The target was a NusA-like transcription termination signal-binding factor from Candidatus Woesearchaeota, possibly a single domain of it.

Target sequence: MVAMVKITYTQELMGTMALFDRVTHVSLKDCFEDKNQLLTFVVDAQDIGRAIGKQAVCVKRLEQLLKRKVRVLGFHADVREFVKYVIYPLQVAVIELENGILYLKDEDRKTKSLLIGRNAQNLRNTEATIQRFFPEITEVKVE

Its site combined a helix, spanning Gln11 to Asp21, with the preceding loop and nearby Leu28, Lys29 and Asp30. The binder was a helical, 64-residue minibinder whose first helix also reached the target's Phe75 and Phe134.

Starting binder: SPEARRRGERLLARAEARGLVAALIIAVYRELARRGLADSEEAKKQTYTLVEIAMLFLQFVDEQ

In silico complex, binder last:
């Protein structure tokens, strides 16, 4: 049984979202800490460049002010396109969706190993990130 | 396909609703800063409650 993802905005996270707005002036879709405790700002995919800034100036400023690593993630309404942003800079040859399962298919063993990560940590993180926006996705598989 | 388009439209609407909650948070925090209340724990707690209600409403509508 797949538990529904519960979304909560703590006071600290809300303040962080306000800071992102002041630094970037880019419309924010969401903000959360992923399963690897990476602070993640979600914007429309078309706005990624503006949110990062020239030579990553906005990201660097956010990291300086927050004293932690941050990530800018592009949103796309098609989960097969969205996962490309989630796994970036990794790429896979084929992405298929079937019966609520998102398949990431590639022949390269190194790519598949990096997608899964130690103790499946990266795969579970990718899965949780996808499920936050696409609760219909019950599993992500690397094949 | 028409089914894929309708699914895409529902998912986009959900994302837009999430973005509206983010905009609400930002607008409230901007106003708190303007009023000199950026460090007010009472104002932050009230904002948290407002956002939780908005999230519950959006979740309820999505499930219907």
């Amino acid at each position: 049984m797949v538990a529904m993802v519960k979304i909560t905005y703590t006071q600290e996270l809300m303040g962080t979202m306000a800071l992102f707005d002041r630094v970037t002036h880019v419309s924010l879709k969401d903000c959360f800490e992923d399963k690897n405790q990476l602070l993640t700002f979600v914007v429309d995919a078309q706005d990624i460049g503006r949110a990062i800034g020239k030579q990553a100036v906005c990201v660097k400023r956010l990291e300086q002010l927050l004293k932690r690593k941050v990530r800018v993630l592009g949103f796309h309404a098609d989960v097969r396109e969205f996962v490309k942003y989630v796994i970036y800079p990794l790429q896979v040859a084929v992405i298929e969706l079937e019966n609520g399962i998102l398949y990431l298919k590639d022949e390269d063993r190194k790519t598949k190993s990096l997608l899964i990560g130690r103790n499946a940590q990266n795969l579970r993180n990718t899965e949780a990130t996808i499920q936050r926006f696409f609760p219909e996705i019950t599993e992500v598989k690397v094949e | 396909s028409p089914e894929a388009r309708r699914r895409g439209e529902r998912l986009l609407a959900r994302a837009e609703a999430r973005g509206l909650v983010a905009a609400l948070i930002i607008a409230v925090y901007r106003e708190l800063a303007r009023r000199g209340l950026a460090d007010s724990e009472e104002a932050k707690k009230q904002t948290y409650t407002l956002v939780e209600i908005a999230m519950l409403f959006l979740q309820f509508v999505d499930e219907q």

None of these binders was made or assayed; all structures and binding effects were computed. Each step tried replacements in the working design, the best binder up to that point.

## Step 1: A22E + E52Y

Binder Ala22 rested on target Leu28, while binder Glu52 grazed target Thr8 and Tyr9. Predicted binding of the double variant fell far below the working design's. No reliable pose emerged. Glutamate may have been too large and charged to sit against leucine, but neither replacement was tested alone.

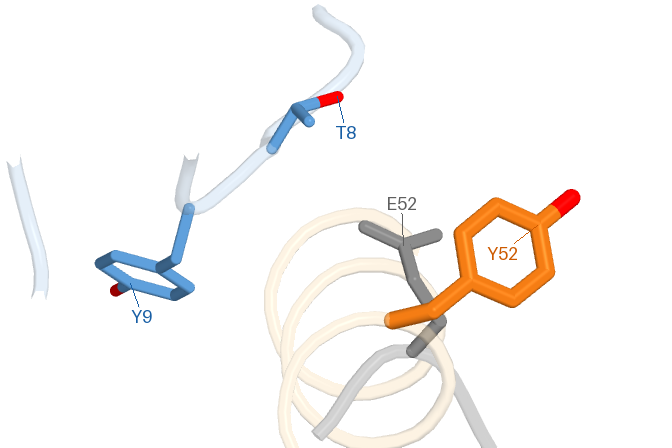
E52Y beside target Thr8 and Tyr9, overlaid on the earlier pose, with the old side chain gray, the new one orange and the target blue. These views use one predicted model apiece and draw its polar contacts as dashes; the description keeps to bonds found in a majority of the models.

## Step 2: I26E + R30Q

Binder Ile26 lay against target Asp21, with which binder Arg30 formed a salt bridge. For predicted binding, the pair was severely detrimental. The complex could not be modelled convincingly, plausibly because a negative charge arrived beside Asp21 just as its positive partner left.

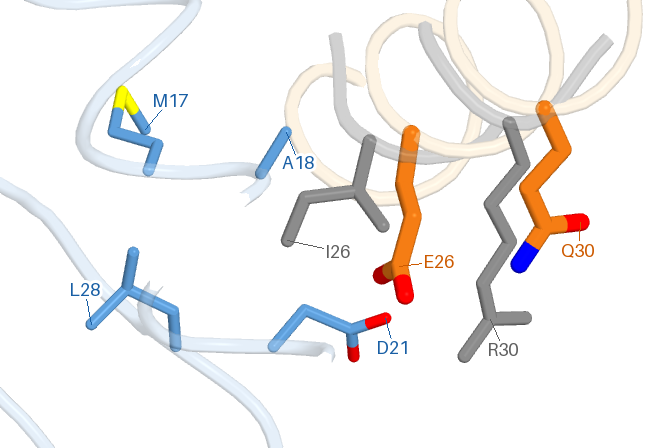
I26E + R30Q overlaid on the earlier pose, near target Met17, Ala18, Asp21 and Leu28.

## Step 3: I26Q

Binder Ile26, against target Asp21, was now replaced alone. The variant's predicted affinity came out far behind, again without a trustworthy pose. Even an uncharged polar residue fared badly, suggesting that the position needed a nonpolar side chain.

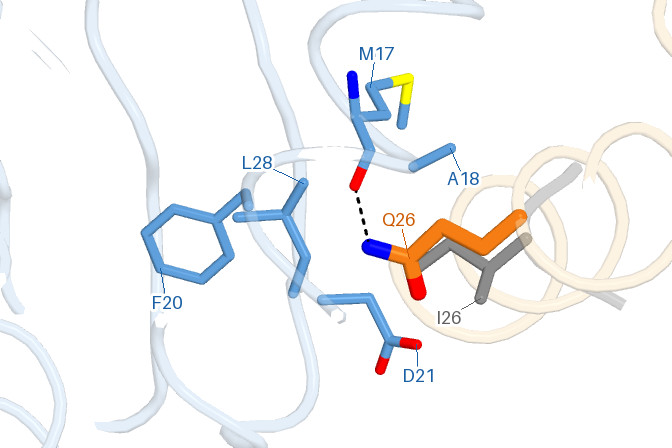
I26Q near target Met17, Ala18 and Asp21.

## Step 4: Y29L

Binder Tyr29 covered Met14, Gly15 and Ala18 on the target helix. The outcome was a loss of predicted binding. Leucine kept Met14 and Ala18 but missed Gly15, and binder Val21 and Tyr48 lost packing on target Tyr9. Glycine leaves a hollow on a helix surface, which the broad ring probably filled better.

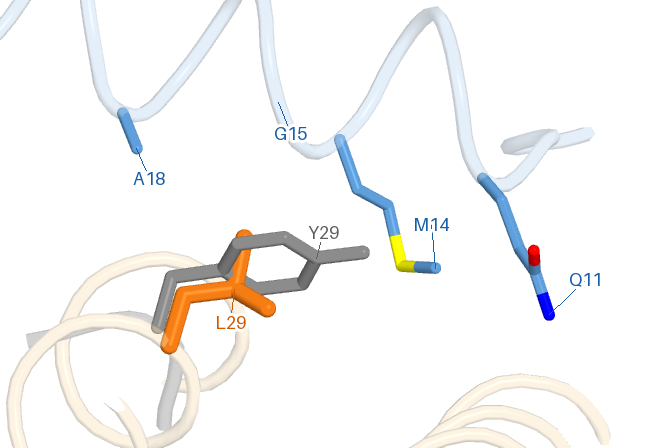
Y29L with target Gln11, Met14, Gly15 and Ala18.

## Step 5: A15V + L32M

Binder Ala15 touched target Phe75; binder Leu32 had no lasting target contact. Together, the replacements gave a gain in predicted binding, and both were kept. Val15 reached target Lys29 as well as Phe75, and binder Leu11 picked up target Ala77, while Met32 found no steady partner. Fuller nonpolar packing may have helped, though the credit could not be divided.

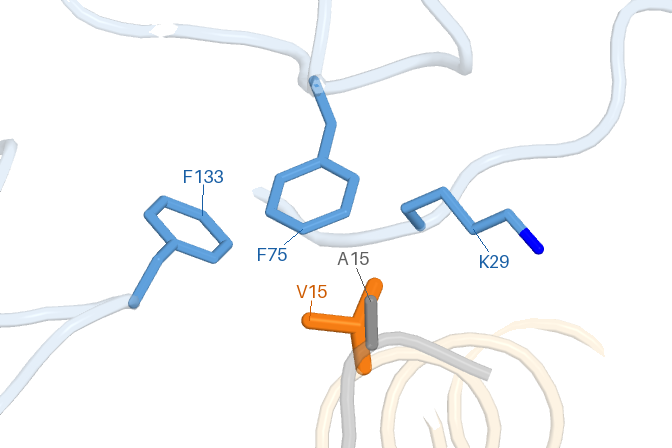
A15V with target Lys29, Phe75 and Phe133.

## Step 6: L11I + R30K

Binder Leu11 nestled against target Phe75, Ala77 and Phe134, and binder Arg30 paired with target Asp21. For predicted binding, the combination was beneficial, and it entered the working design. Ile11 retained both phenylalanines but dropped Ala77, and Lys30 preserved the salt bridge. These contacts did not explain the gain.

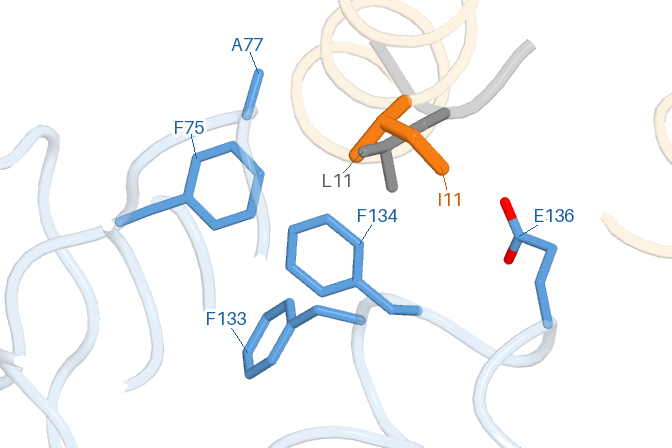
L11I with target Phe75, Ala77 and Phe134.

## Step 7: L12Q + R18E

Binder Leu12 brushed target Phe75 and Ala77. Binder Arg18 touched target Ile7, formed a salt bridge with target Asp30 and hydrogen-bonded to the backbone of target Arg132, despite their like charges. Predicted affinity came out far behind the working design's. There was no dependable pose; charge reversal beside Asp30 was a likely cause.

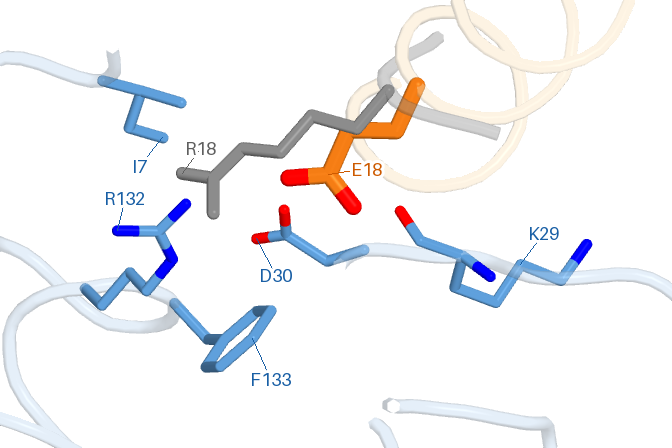
R18E overlaid on the earlier pose, near target Ile7, Asp30 and Arg132.

## Step 8: I11L + R18E

Binder Ile11 lay on target Phe75 and Phe134, and binder Arg18 still held target Asp30. The outcome was a large predicted loss, with no convincing pose. Leucine had been workable at position 11 earlier, so suspicion fell on R18E, shared with the previous step but never tested alone.

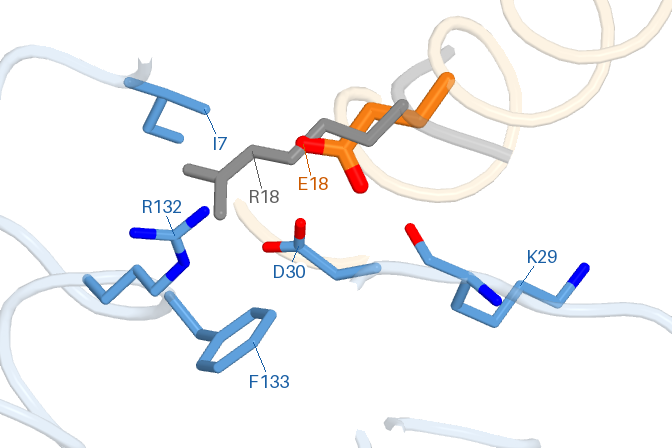
R18E from this pair, overlaid on the earlier pose near target Lys29, Asp30 and Arg132.

## Step 9: V15D

Binder Val15 sat against target Lys29 and Phe75. Modelled binding of the variant was far poorer, and its placement was uncertain. Alanine and valine had both fitted here, so burying a charge against the aromatic ring probably cost more than the nearby lysine could repay.

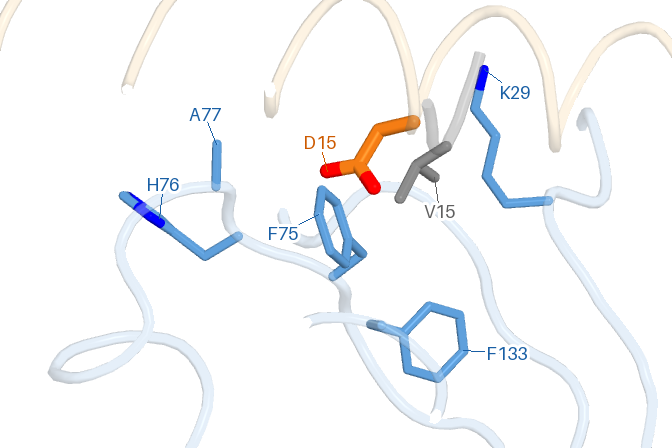
V15D overlaid on the earlier pose, near target Lys29, Phe75 and Phe133.

## Step 10: G19F + K45P

Binder Gly19 only skimmed target Leu28 and Lys29, as binder Lys45 did target Gln11. For predicted binding, the pair was strongly detrimental. Phe19 reached target Lys29, Phe75 and Phe133, but the binder shifted, and its Val15 and Glu16 lost hold of Lys29. Pro45 made no steady contact. Either bulk in a glycine loop or proline in a helix could have strained the backbone.

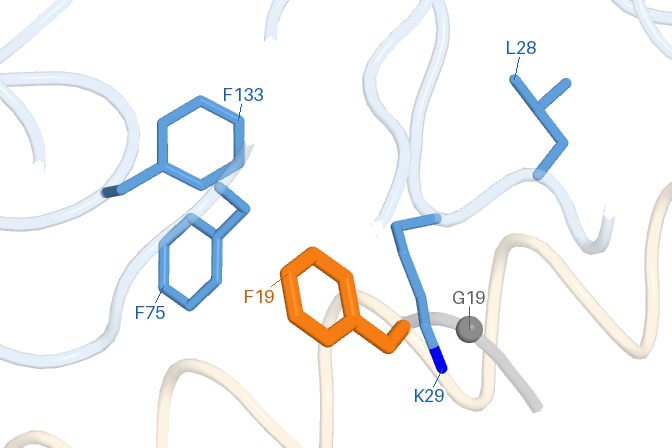
G19F with target Leu28, Lys29, Phe75 and Phe133.

## Step 11: L12R

Binder Leu12 made only glancing contact with target Phe75 and Ala77. The variant's predicted affinity came out about even, and it was not kept. Arginine leaned on Ala77, presumably at an interface edge open enough to accommodate its charge.

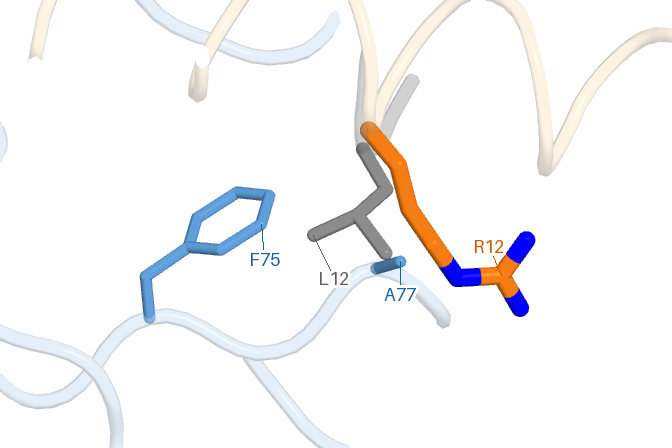
L12R with target Phe75 and Ala77.

## Step 12: I26L

Binder Ile26 still abutted target Asp21. The outcome was a loss of predicted binding. Leucine kept that contact, but elsewhere, despite some new contacts, binder Thr47 left target Met14 and binder Val51 left target Tyr9. Given the polar variants too, the position seemed to need isoleucine's shape as well as its hydrophobicity.

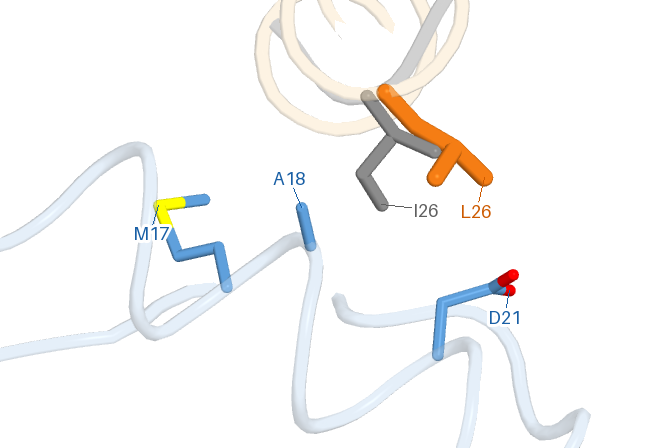
I26L with target Met17, Ala18 and Asp21.

## Step 13: R14H + K44F

Binder Arg14 rested on target Pro135, and binder Lys44 on target Gln11. The result was a steep drop in predicted binding. His14 had no steady partner, while Phe44 spread over target Thr10, Gln11 and Met14. Binder Arg18, Val21 and Tyr48 each lost a contact with that same target loop, from Ile7 to Thr10, which may have outweighed the new packing.

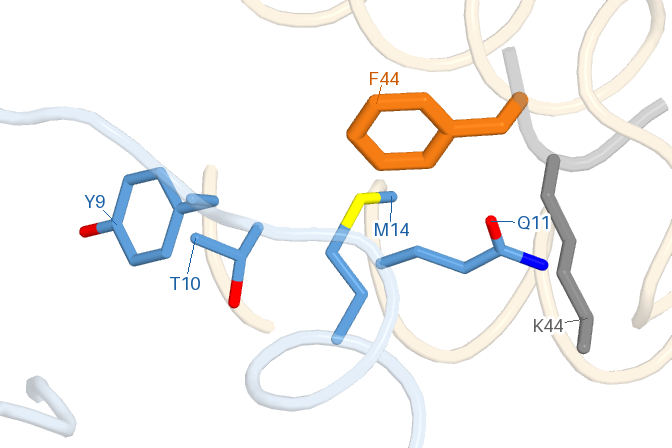
K44F with target Tyr9, Thr10, Gln11 and Met14.

## Step 14: T47S

Binder Thr47, in a loop, packed against target Met14. For predicted binding, T47S was highly beneficial, and it joined the working design. Serine hydrogen-bonded to target Thr8, and the pose shifted. Binder Ala22 gained target Lys29 and binder Ile26 gained target Met17 and Ala18, while binder Ile11 and Arg14 let go of the target. Removing a methyl group apparently let the binder settle more closely along the target helix.

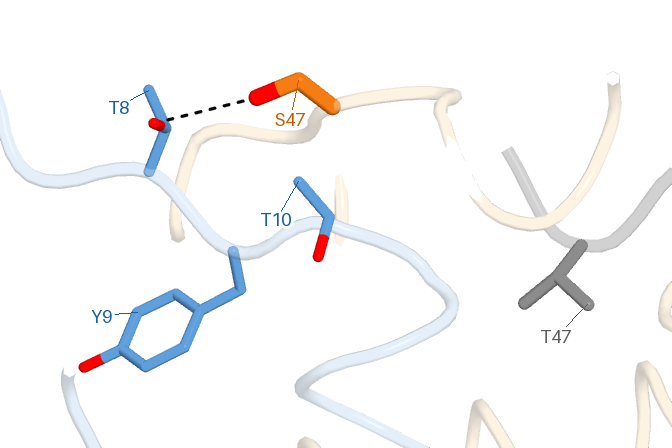
T47S with target Thr8, Tyr9 and Thr10, the old binder overlaid on the new pose.

## Step 15: R5V

Binder Arg5 had no persistent target contact. Predicted affinity came out about even, so the working design stood. Valine made no steady contact either, as suited a position outside the interface.

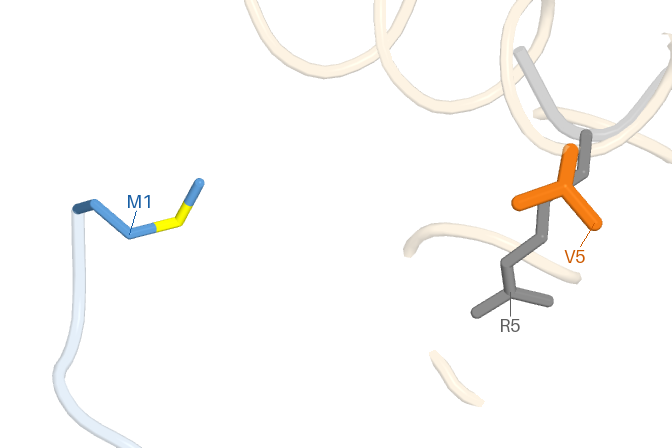
R5V with target Met1.

## Step 16: R5A + A22S

Binder Arg5 remained free, while binder Ala22 touched target Leu28 and Lys29. The outcome was no real change in predicted binding, and neither replacement was kept. Ala5 stayed unengaged. Ser22 hydrogen-bonded to the backbone of both target residues, but binder Lys30 lost its salt bridge to target Asp21, so the effects may have cancelled.

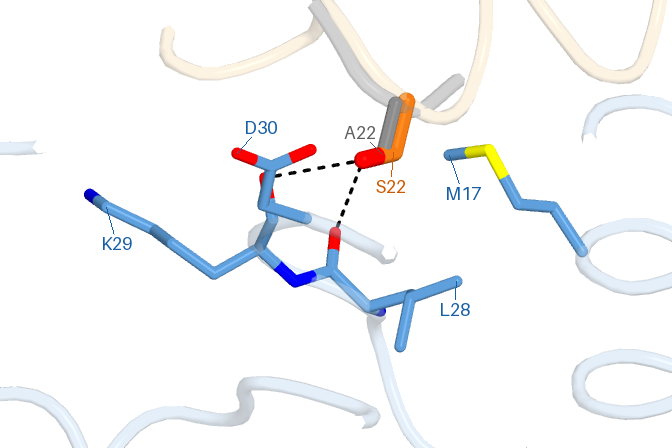
A22S with target Met17, Leu28, Lys29 and Asp30.

## Step 17: K44F

Binder Lys44 now formed backbone-to-backbone hydrogen bonds with target Gln11 and Glu12. Modelled binding was on a par with the working design, which was retained. Phenylalanine preserved those bonds and added packing on Glu12; the backbone probably mattered more than the side chain. Because the pose had changed, this could not settle which replacement had hurt in step 13.

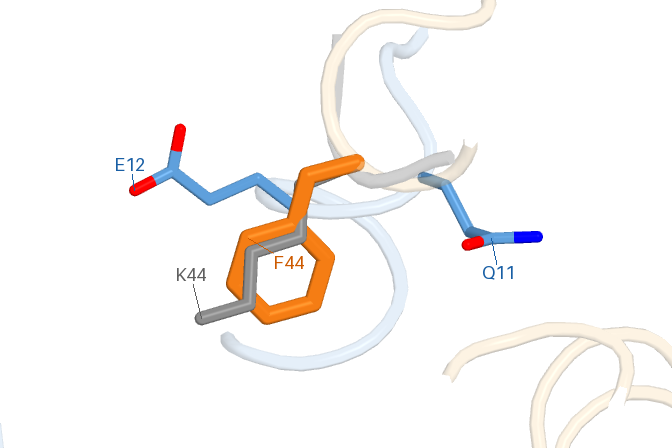
K44F with target Gln11 and Glu12.

## Step 18: M32L

Binder Met32 had come to lie against target Gln11. For predicted binding, restoring leucine was severely detrimental. Leu32 made no steady contact, and the binder adopted a different pose. Leucine had been workable in the starting arrangement, but the newer one seemed to depend on methionine's longer, flexible side chain.

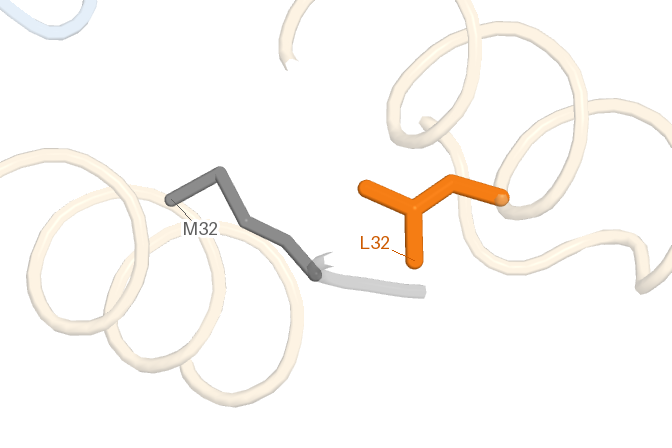
M32L with the old binder overlaid on the new pose and no target residue close enough to draw.

## The final design

The best design came from step 14 and carried L11I + A15V + R30K + L32M + T47S. It had a confidently modelled interface and far better predicted binding than the start.

Final binder: SPEARRRGERILARVEARGLVAALIIAVYKEMARRGLADSEEAKKQSYTLVEIAMLFLQFVDEQ

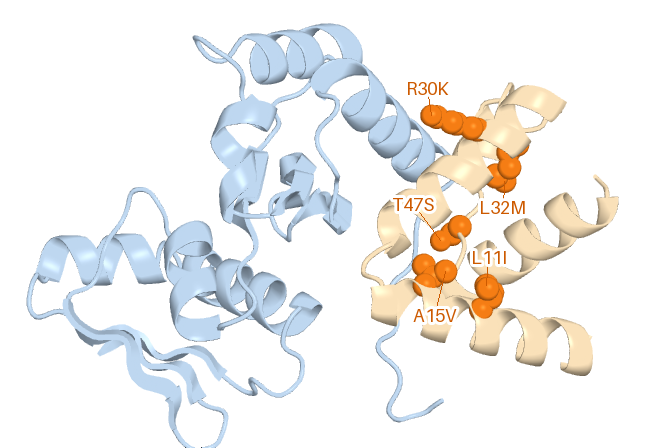
The final complex, with the target pale blue, the binder pale orange and side chains differing from the start as orange spheres.

## What the target wanted

The predictions favored a largely nonpolar second binder helix, with Ile25, Ile26, Val28 and Tyr29 covering target Tyr9, Met14, Gly15, Met17 and Ala18. Along that helix they preferred a small residue at 22, isoleucine at 26, a broad ring at 29 and methionine at 32 against target Gln11. A positive residue at 30 paired with target Asp21, though that bridge appeared dispensable alongside Ser22.

Further along the binder, serine was favored at 47 for its hydrogen bond to target Thr8. The backbones of binder residues 37, 44, 46 and 48 bonded to target Tyr9, Gln11 and Glu12, while binder Tyr48, Leu50 and Ile53 added packing around target Tyr9 and Met14.

The predictions argued against polar residues or leucine at binder position 26, and leucine at 29 or, in the final pose, at 32. In the earlier pose they also disfavored aspartate at 15 and, within pairs of replacements, glutamate at 18 or 22. Additional contacts alone did not ensure a predicted gain; how the whole binder sat appeared to matter more.